The target is the DUF488 domain-containing protein from Selenomonas montiformis.

Target sequence: MQHIFLLSAYEITAAAFFQKLKQERTDLVLDIRLNNTSQLCGFTKEKDLSFFVSQLTGAAYIHDLDFAPTKQLLDGYIKEHLPWNEYATAYLKLLNQRHGERLWEERYKKYGSVCLLGTETKKRRSHNEVLLDVLQNGF

Starting binder sequence: MEKMIEHFLSRAANEKERRLVARGVDALRAGGSPEEKARLPRQMVDPGDPEERETYYLLENLVEAYDAVEVLES

The predicted pose of the binder on its target:
Amino acid sequence: MQHIFLLSAYEITAAAFFQKLKQERTDLVLDIRLNNTSQLCGFTKEKDLSFFVSQLTGAAYIHDLDFAPTKQLLDGYIKEHLPWNEYATAYLKLLNQRHGERLWEERYKKYGSVCLLGTETKKRRSHNEVLLDVLQNGF
Amino acid sequence: MEKMIEHFLSRAANEKERRLVARGVDALRAGGSPEEKARLPRQMVDPGDPEERETYYLLENLVEAYDAVEVLES
Repeated sequence: MQHIFLLSAYEITAAAFFQKLKQERTDLVLDIRLNNTSQLCGFTKEKDLSFFVSQLTGAAYIHDLDFAPTKQLLDGYIKEHLPWNEYATAYLKLLNQRHGERLWEERYKKYGSVCLLGTETKKRRSHNEVLLDVLQNGF
Repeated sequence: MEKMIEHFLSRAANEKERRLVARGVDALRAGGSPEEKARLPRQMVDPGDPEERETYYLLENLVEAYDAVEVLES
């Protein structure tokens, strides 16, 4: 059985982020953010994060847009204040339309410890929580 | 640490930016309080200047990564 846990790119220092990865004996950081190249990503900007994950922890890093929300769905949640339950339901529907269960089995089942990198803040939940739930409880 | 520094030097878009990264590394190696280190990027470049904004963010990331490596190696 895989060990799967969540981290957020927000509200965390680089030191704490990599310490958590080491504590969890992480094999893969799976980045499922729609946007990870903005300067506002800081140390979690893809080119930097990819390098740091490898060098500081030895884990693999993969950015997979098949598990990210669409721009339209994310904008609905962030800018238009779509309620969490509606966002989560729509994201799950998107996962199923993309054959998420099969994609996960084919791509990531081989990893023992997986970090799902999302965008949770004190005020906002993130789609990586929805993915974790269906991976643990069934699609 | 040395691979981290090489990474940031390679991320520099041009020679001016590479020299600023190198100066940032020298300042970080010299030590200082966390507050002094956090101020380094704004002391070196102006984030309000569009031509310096990208370099500002690169230097901020350098400072954060340097701290992370120091913490993990302690």

Nothing here was measured experimentally: the structures and the effects on binding are all computational predictions.

## Mutant 1: Y57I/E60V/N61D

Set against the starting design, our first incumbent, Y57I/E60V/N61D is predicted to bind far less well. The binder's N61, on helix 4, hydrogen-bonds to target D48 and the backbone of G42 and F43. Aspartate gives up those bonds and, although it pairs with target K45, puts a negative charge beside D48. Binder I57 still touches target Q39, and position 60 has no steady contact either way. N61D is the natural suspect, but it is not isolated here.

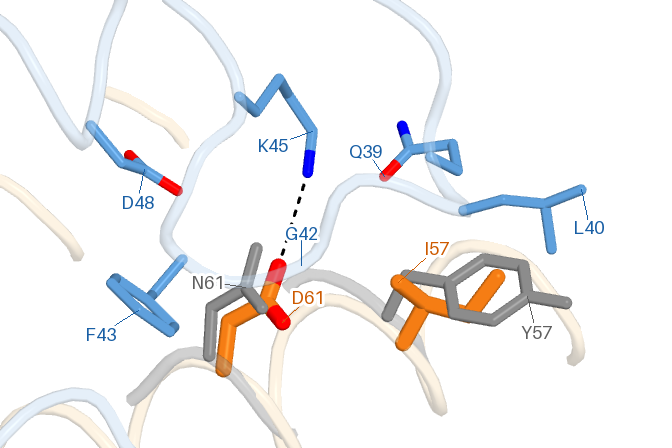
N61D and Y57I near target Q39, G42, F43, K45 and D48, with old side chains in gray, new ones in orange and target residues in blue. Here and below, any dashes link polar atoms that lie close in one sampled model; some don't hold up in repeat predictions, and the text doesn't count them.

## Mutant 2: M4F

With M4F in place, the binder is expected to hold the target about as before. On helix 1, methionine lies against target F52 and L56, and phenylalanine also reaches F51 and Q55. A ring is reasonable on this aromatic patch, but the wider contact brings no clear gain alone, and the incumbent stays.

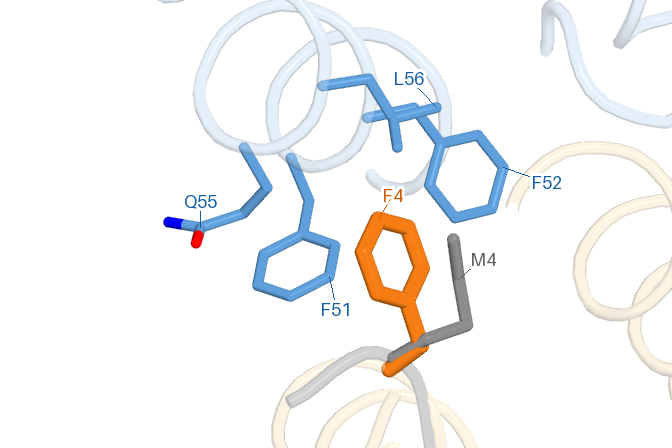
M4F beside target F51, F52, Q55 and L56.

## Mutant 3: T55I

Against the target, T55I is predicted to perform on par with the incumbent. Neither threonine nor isoleucine at this helix 4 position makes a lasting contact with the target, which probably explains the indifference. The mutation is not kept.

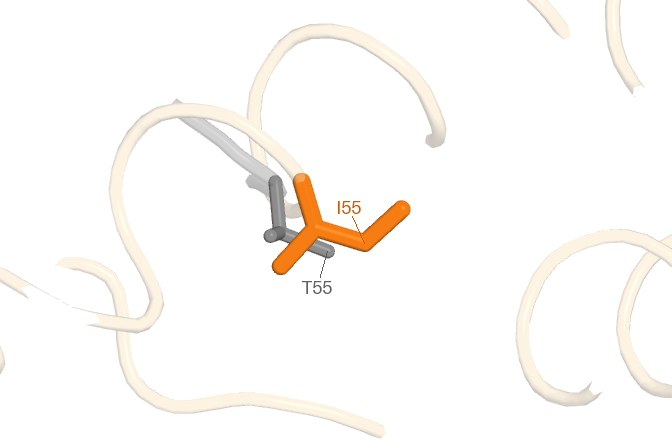
T55I, with no target residue near enough to be drawn.

## Mutant 4: M4F/H7Y/L72M

M4F/H7Y/L72M gives what is predicted to be a better binder, and it becomes the incumbent. Binder Y7 keeps the histidine's hydrogen bond to target D48 and its contact with F51, and also rests against D48 and F52. Near the end of helix 4, M72 retains the leucine's contacts with target F18, Q19 and L56 and extends to K22. Binder F4 spreads out as it did before. Since M4F alone was neutral, the gain probably involves one or both of the other mutations.

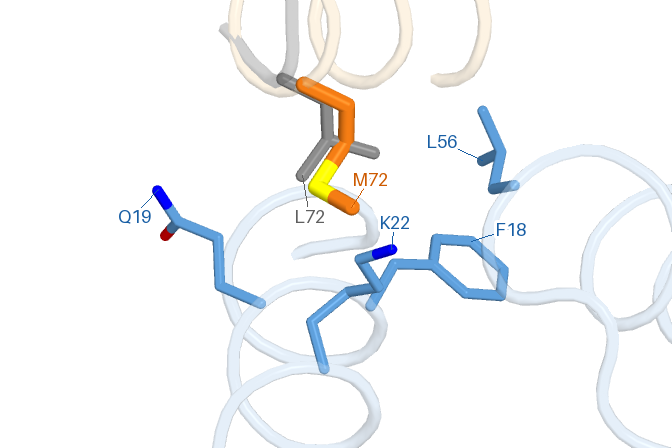
L72M among target F18, Q19, K22 and L56.

## Mutant 5: M72Q

Compared with the incumbent, M72Q shows greatly inferior computed binding and is dropped. Glutamine still touches target L56 and hydrogen-bonds to its backbone, but loses the methionine's contacts with F18, Q19 and K22. The two side chains are similar in length, so the site appears to value nonpolar surface above an extra hydrogen bond.

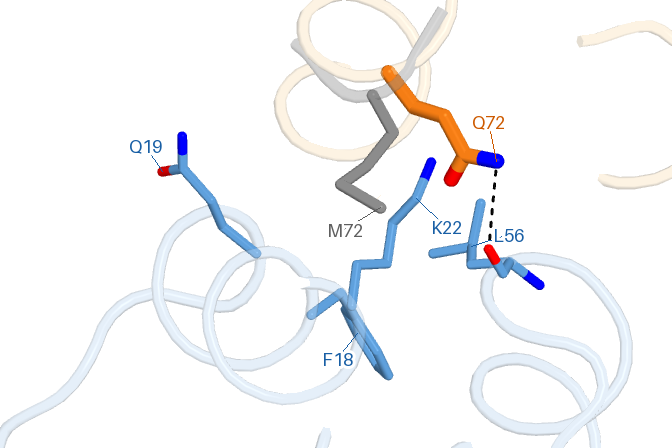
M72Q with target F18, Q19, K22 and L56.

## Mutant 6: Y7W/Y57L/M72K

Once Y7W/Y57L/M72K is introduced, the binder is predicted to bind far more loosely. It cannot be placed reliably on the target, so there are no new contacts to interpret. All three replaced residues were in the interface, with binder Y57 lying against target Q39 and L40. A charge at binder position 72 may be unwelcome, given the glutamine result, but the blame cannot be assigned. The incumbent stands.

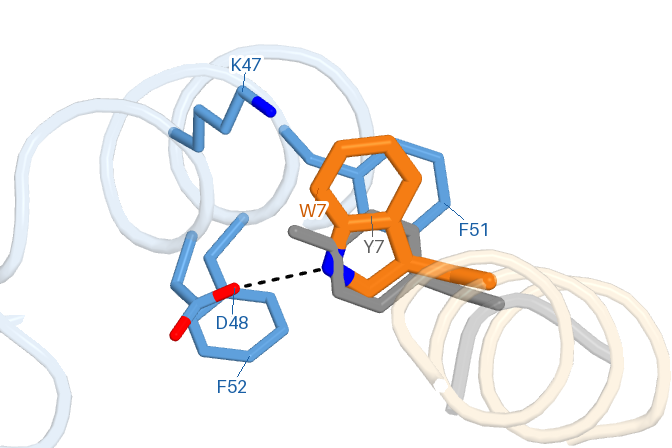
Y7W near target K47, D48, F51 and F52.

## Mutant 7: Y7R

Y7R performs far worse than the incumbent in the predictions. Arginine forms a salt bridge with target D48, hydrogen-bonds to the backbone of K47 and still touches F51. However, the tyrosine's packing against target D48 and F52 is gone, as is the bond from binder N61 to D48. Charge pairing seems a poor substitute for a ring here, and Y7 stays.

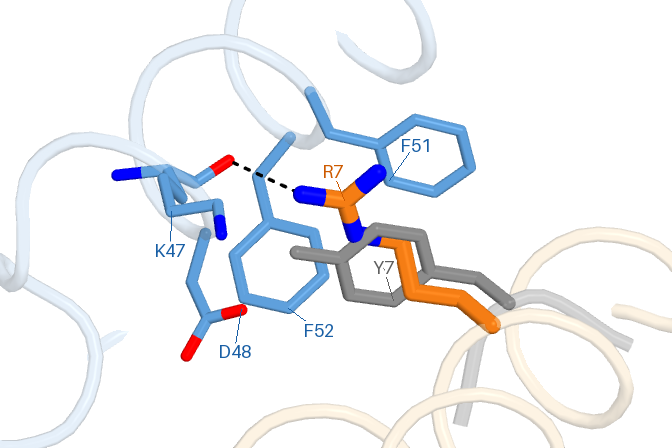
Y7R alongside target K47, D48, F51 and F52.

## Mutant 8: E64Y

E64Y is expected to make a much poorer binder than the incumbent. The binder's E64 hydrogen-bonds to the backbone of target A14 and lies against A14 and F43, whereas tyrosine keeps only the F43 contact. Target A14 sits at the start of a helix, where free backbone NH groups typically welcome a carboxylate. Losing that interaction is a plausible cause, and the mutation is discarded.

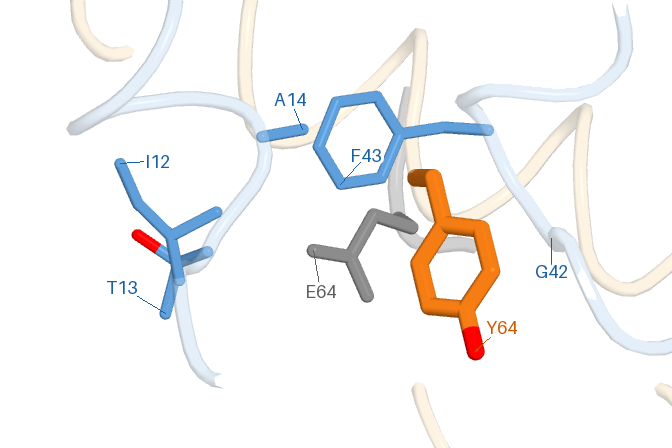
E64Y near target I12, T13, A14, G42 and F43.

## Mutant 9: F4L/F8L/N61Y

When F4L/F8L/N61Y is set against the incumbent, its predicted binding is far inferior, and none of it is kept. Binder L4 holds on to target F52 but loses F51, Q55 and L56, while binder L8 no longer reaches F52. Tyrosine at 61 gives up the bond to the backbone of target F43, keeps one to D48, and settles against F43, D48 and F52. The thinner packing along helix 1 could explain the loss, though the tyrosine's share is unknown.

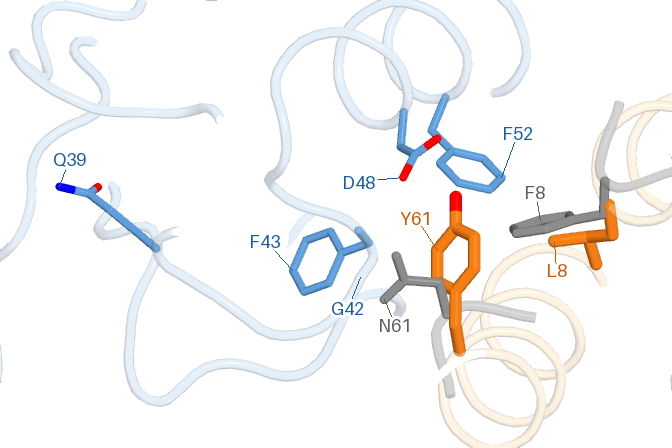
N61Y and F8L with target Q39, G42, F43, D48 and F52.

## Mutant 10: E64K

With E64K, the modelled binder holds the target far more loosely. Lysine finds no stable partner, so the bond to the backbone of target A14 and the contacts with A14 and F43 all vanish. Binder N61 also loses its bond to target F43. As with tyrosine, this suggests that position 64 needs a good acceptor for that backbone, and the incumbent is unchanged.

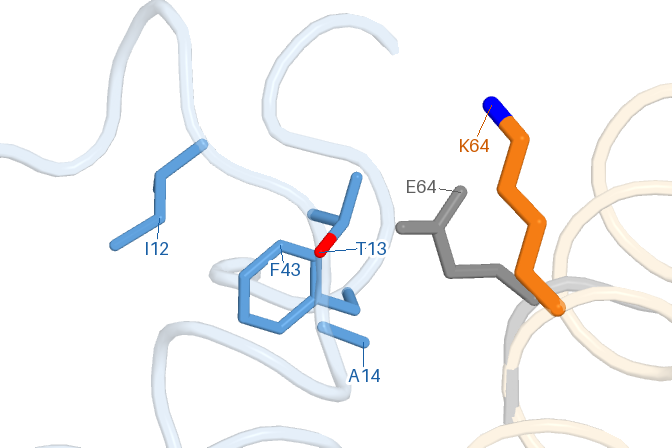
E64K beside target I12, T13, A14 and F43.

## Mutant 11: E54T/N61D/A68L

Against the target, E54T/N61D/A68L is computed to perform far worse than the incumbent and is set aside. Binder T54 loses the hydrogen bond to target Q39, and D61 again trades the asparagine's bonds for a like charge near target D48. Binder L68 reaches beyond target A14 and A15 to F18 and L56, but the bond from binder E64 to A14 disappears. Both mutants containing N61D fare badly, which suggests repulsion without proving it.

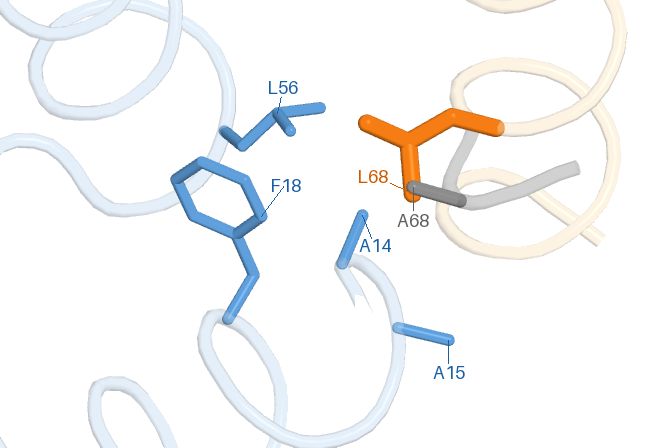
A68L among target A14, A15, F18 and L56.

## Mutant 12: Y7H

The reversion Y7H is predicted to give a poorer binder, so tyrosine stays. Histidine still hydrogen-bonds to target D48 and touches F51 and F52, but no longer lies against D48. This isolates one mutation from mutant 4 and supports a contribution from Y7, probably because its larger ring covers the site more fully.

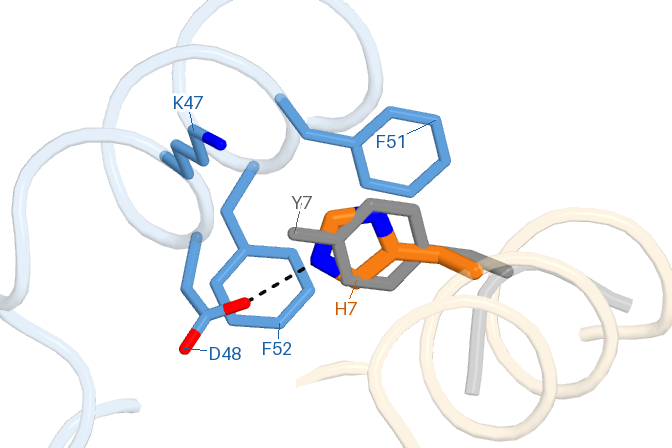
Y7H with target K47, D48, F51 and F52.

## Mutant 13: N61F

Compared with the incumbent, N61F has superior predicted binding and takes its place. The asparagine's hydrogen bonds to target D48 and the F43 backbone give way to a ring nestled against F43, D48 and F52. Elsewhere, binder K3 gains a hydrogen bond to target Q55, and binder A68 reaches target F18. Burying a ring among aromatic neighbors apparently outweighs the lost bonds. Tyrosine touched the same residues in mutant 9, so that loss may reflect its hydroxyl or the accompanying leucines.

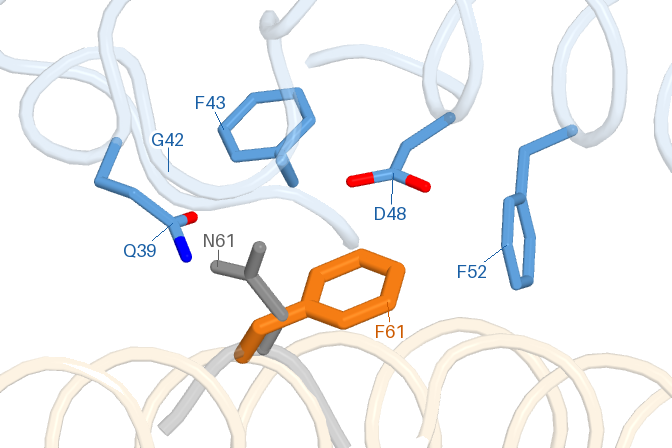
N61F near target Q39, G42, F43, D48 and F52.

## Mutant 14: R11E

Once R11E is made, the binder is expected to bind more loosely. The binder's R11 leans on target D48 and forms a salt bridge with it, despite sitting near the positive K45. Glutamate pairs with target K47 instead, but brings its own charge close to D48. Complementing D48 seems to matter more than satisfying the lysines, and R11 is retained.

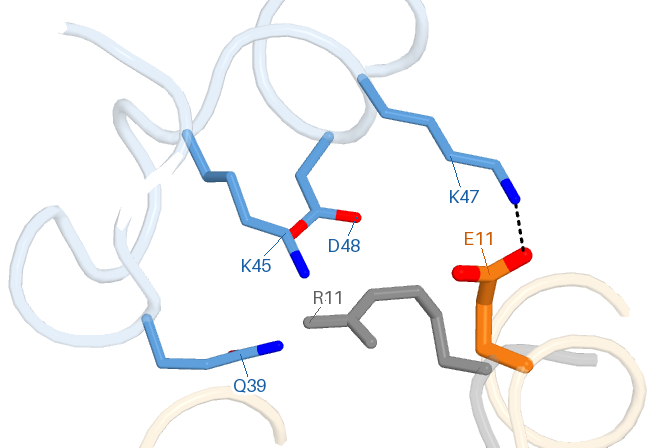
R11E with target Q39, K45, K47 and D48.

## Mutant 15: Y7I

Y7I is predicted to perform far worse than the incumbent. Isoleucine touches only target F51, losing the hydrogen bond to D48 and the contacts with D48 and F52. Hydrophobicity alone appears insufficient: tyrosine, which stays, and histidine, which costs less than isoleucine or arginine, both combine a ring with a hydrogen-bond donor.

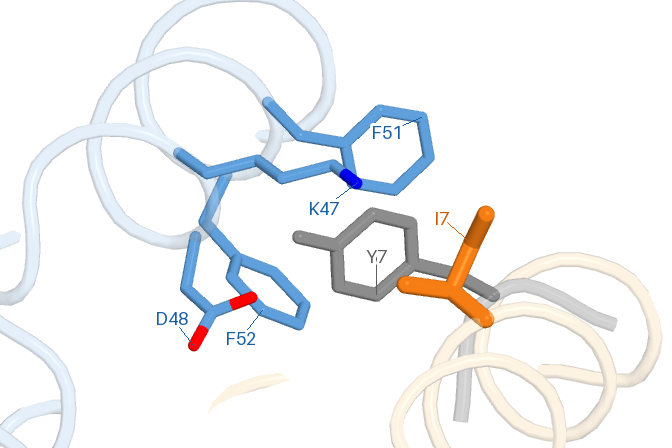
Y7I beside target K47, D48, F51 and F52.

## Mutant 16: R11M

R11M yields a poorer binder by prediction and is not kept. Methionine removes the like-charge encounter with target K45, but it only grazes D48 and cannot form the salt bridge. Binder E54 and Y57 also lose hold of target Q39. Since a neutral replacement suffers too, the salt bridge itself probably contributes.

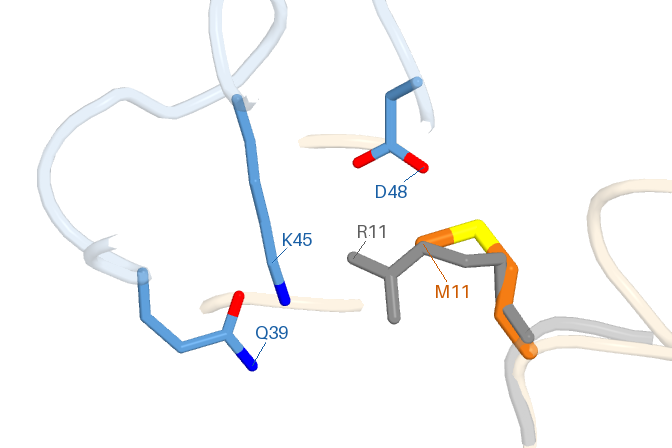
R11M near target Q39, K45 and D48.

## Mutant 17: E64D

Set against the incumbent, E64D is predicted to bind better, and it is carried forward. Aspartate keeps the backbone hydrogen bond and the contact with target A14 but no longer touches F43, and binder A68 loses target F18. The contacts do not explain the gain. One possibility is that a shorter side chain makes the same bond with less flexibility to give up.

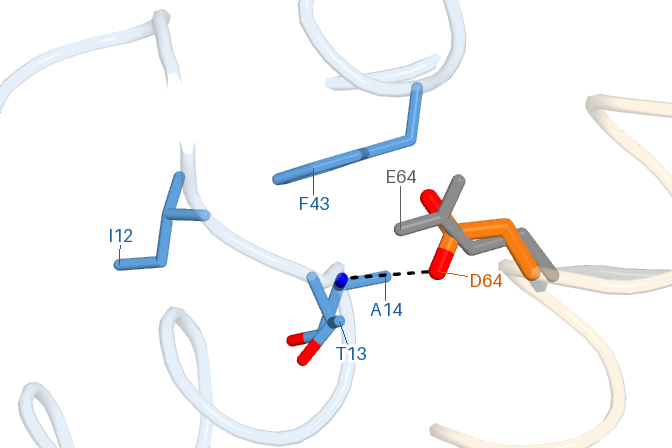
E64D with target I12, T13, A14 and F43.

## The final design

The best design is mutant 17, which carries M4F/H7Y/N61F/E64D/L72M relative to the start. It is predicted to bind far better than the starting design, and its interface is modelled with confidence.

Final binder sequence: MEKFIEYFLSRAANEKERRLVARGVDALRAGGSPEEKARLPRQMVDPGDPEERETYYLLEFLVDAYDAVEVMES

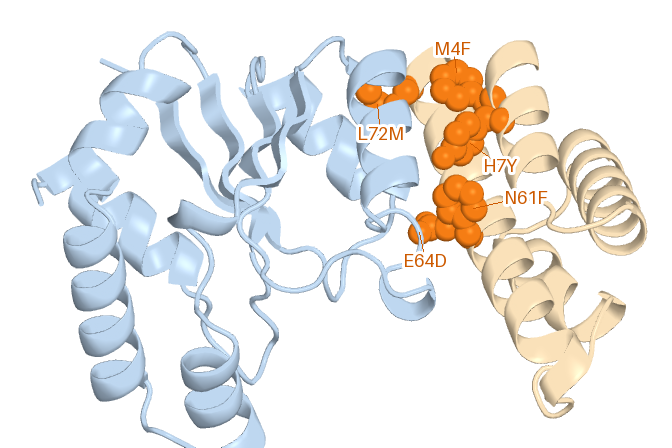
The final complex, with the target in pale blue, the binder in pale orange and the side chains that differ from the start as orange spheres.

## What this target wants

The predictions favor aromatic side chains from binder helices 1 and 4 gathered around target F43, F51 and F52. Of the residues tried, phenylalanine does best at binder position 61, and tyrosine, which also hydrogen-bonds to target D48, does best at position 7. Binder F4 and F8 complete this cluster, although methionine served about as well at position 4 in the starting design. At position 72, the preference is for a nonpolar side chain such as methionine, lying against target F18 and L56.

The favored polar anchors are arginine at binder position 11, paired with target D48, and a carboxylate at position 64, preferably aspartate, on the backbone of target A14.

The predictions argue against arginine or isoleucine at binder position 7, glutamate or methionine at 11, tyrosine or lysine at 64, and glutamine at 72. Aspartate at 61 and leucines at 4 and 8 also look unfavorable, though that evidence comes only from combined mutations.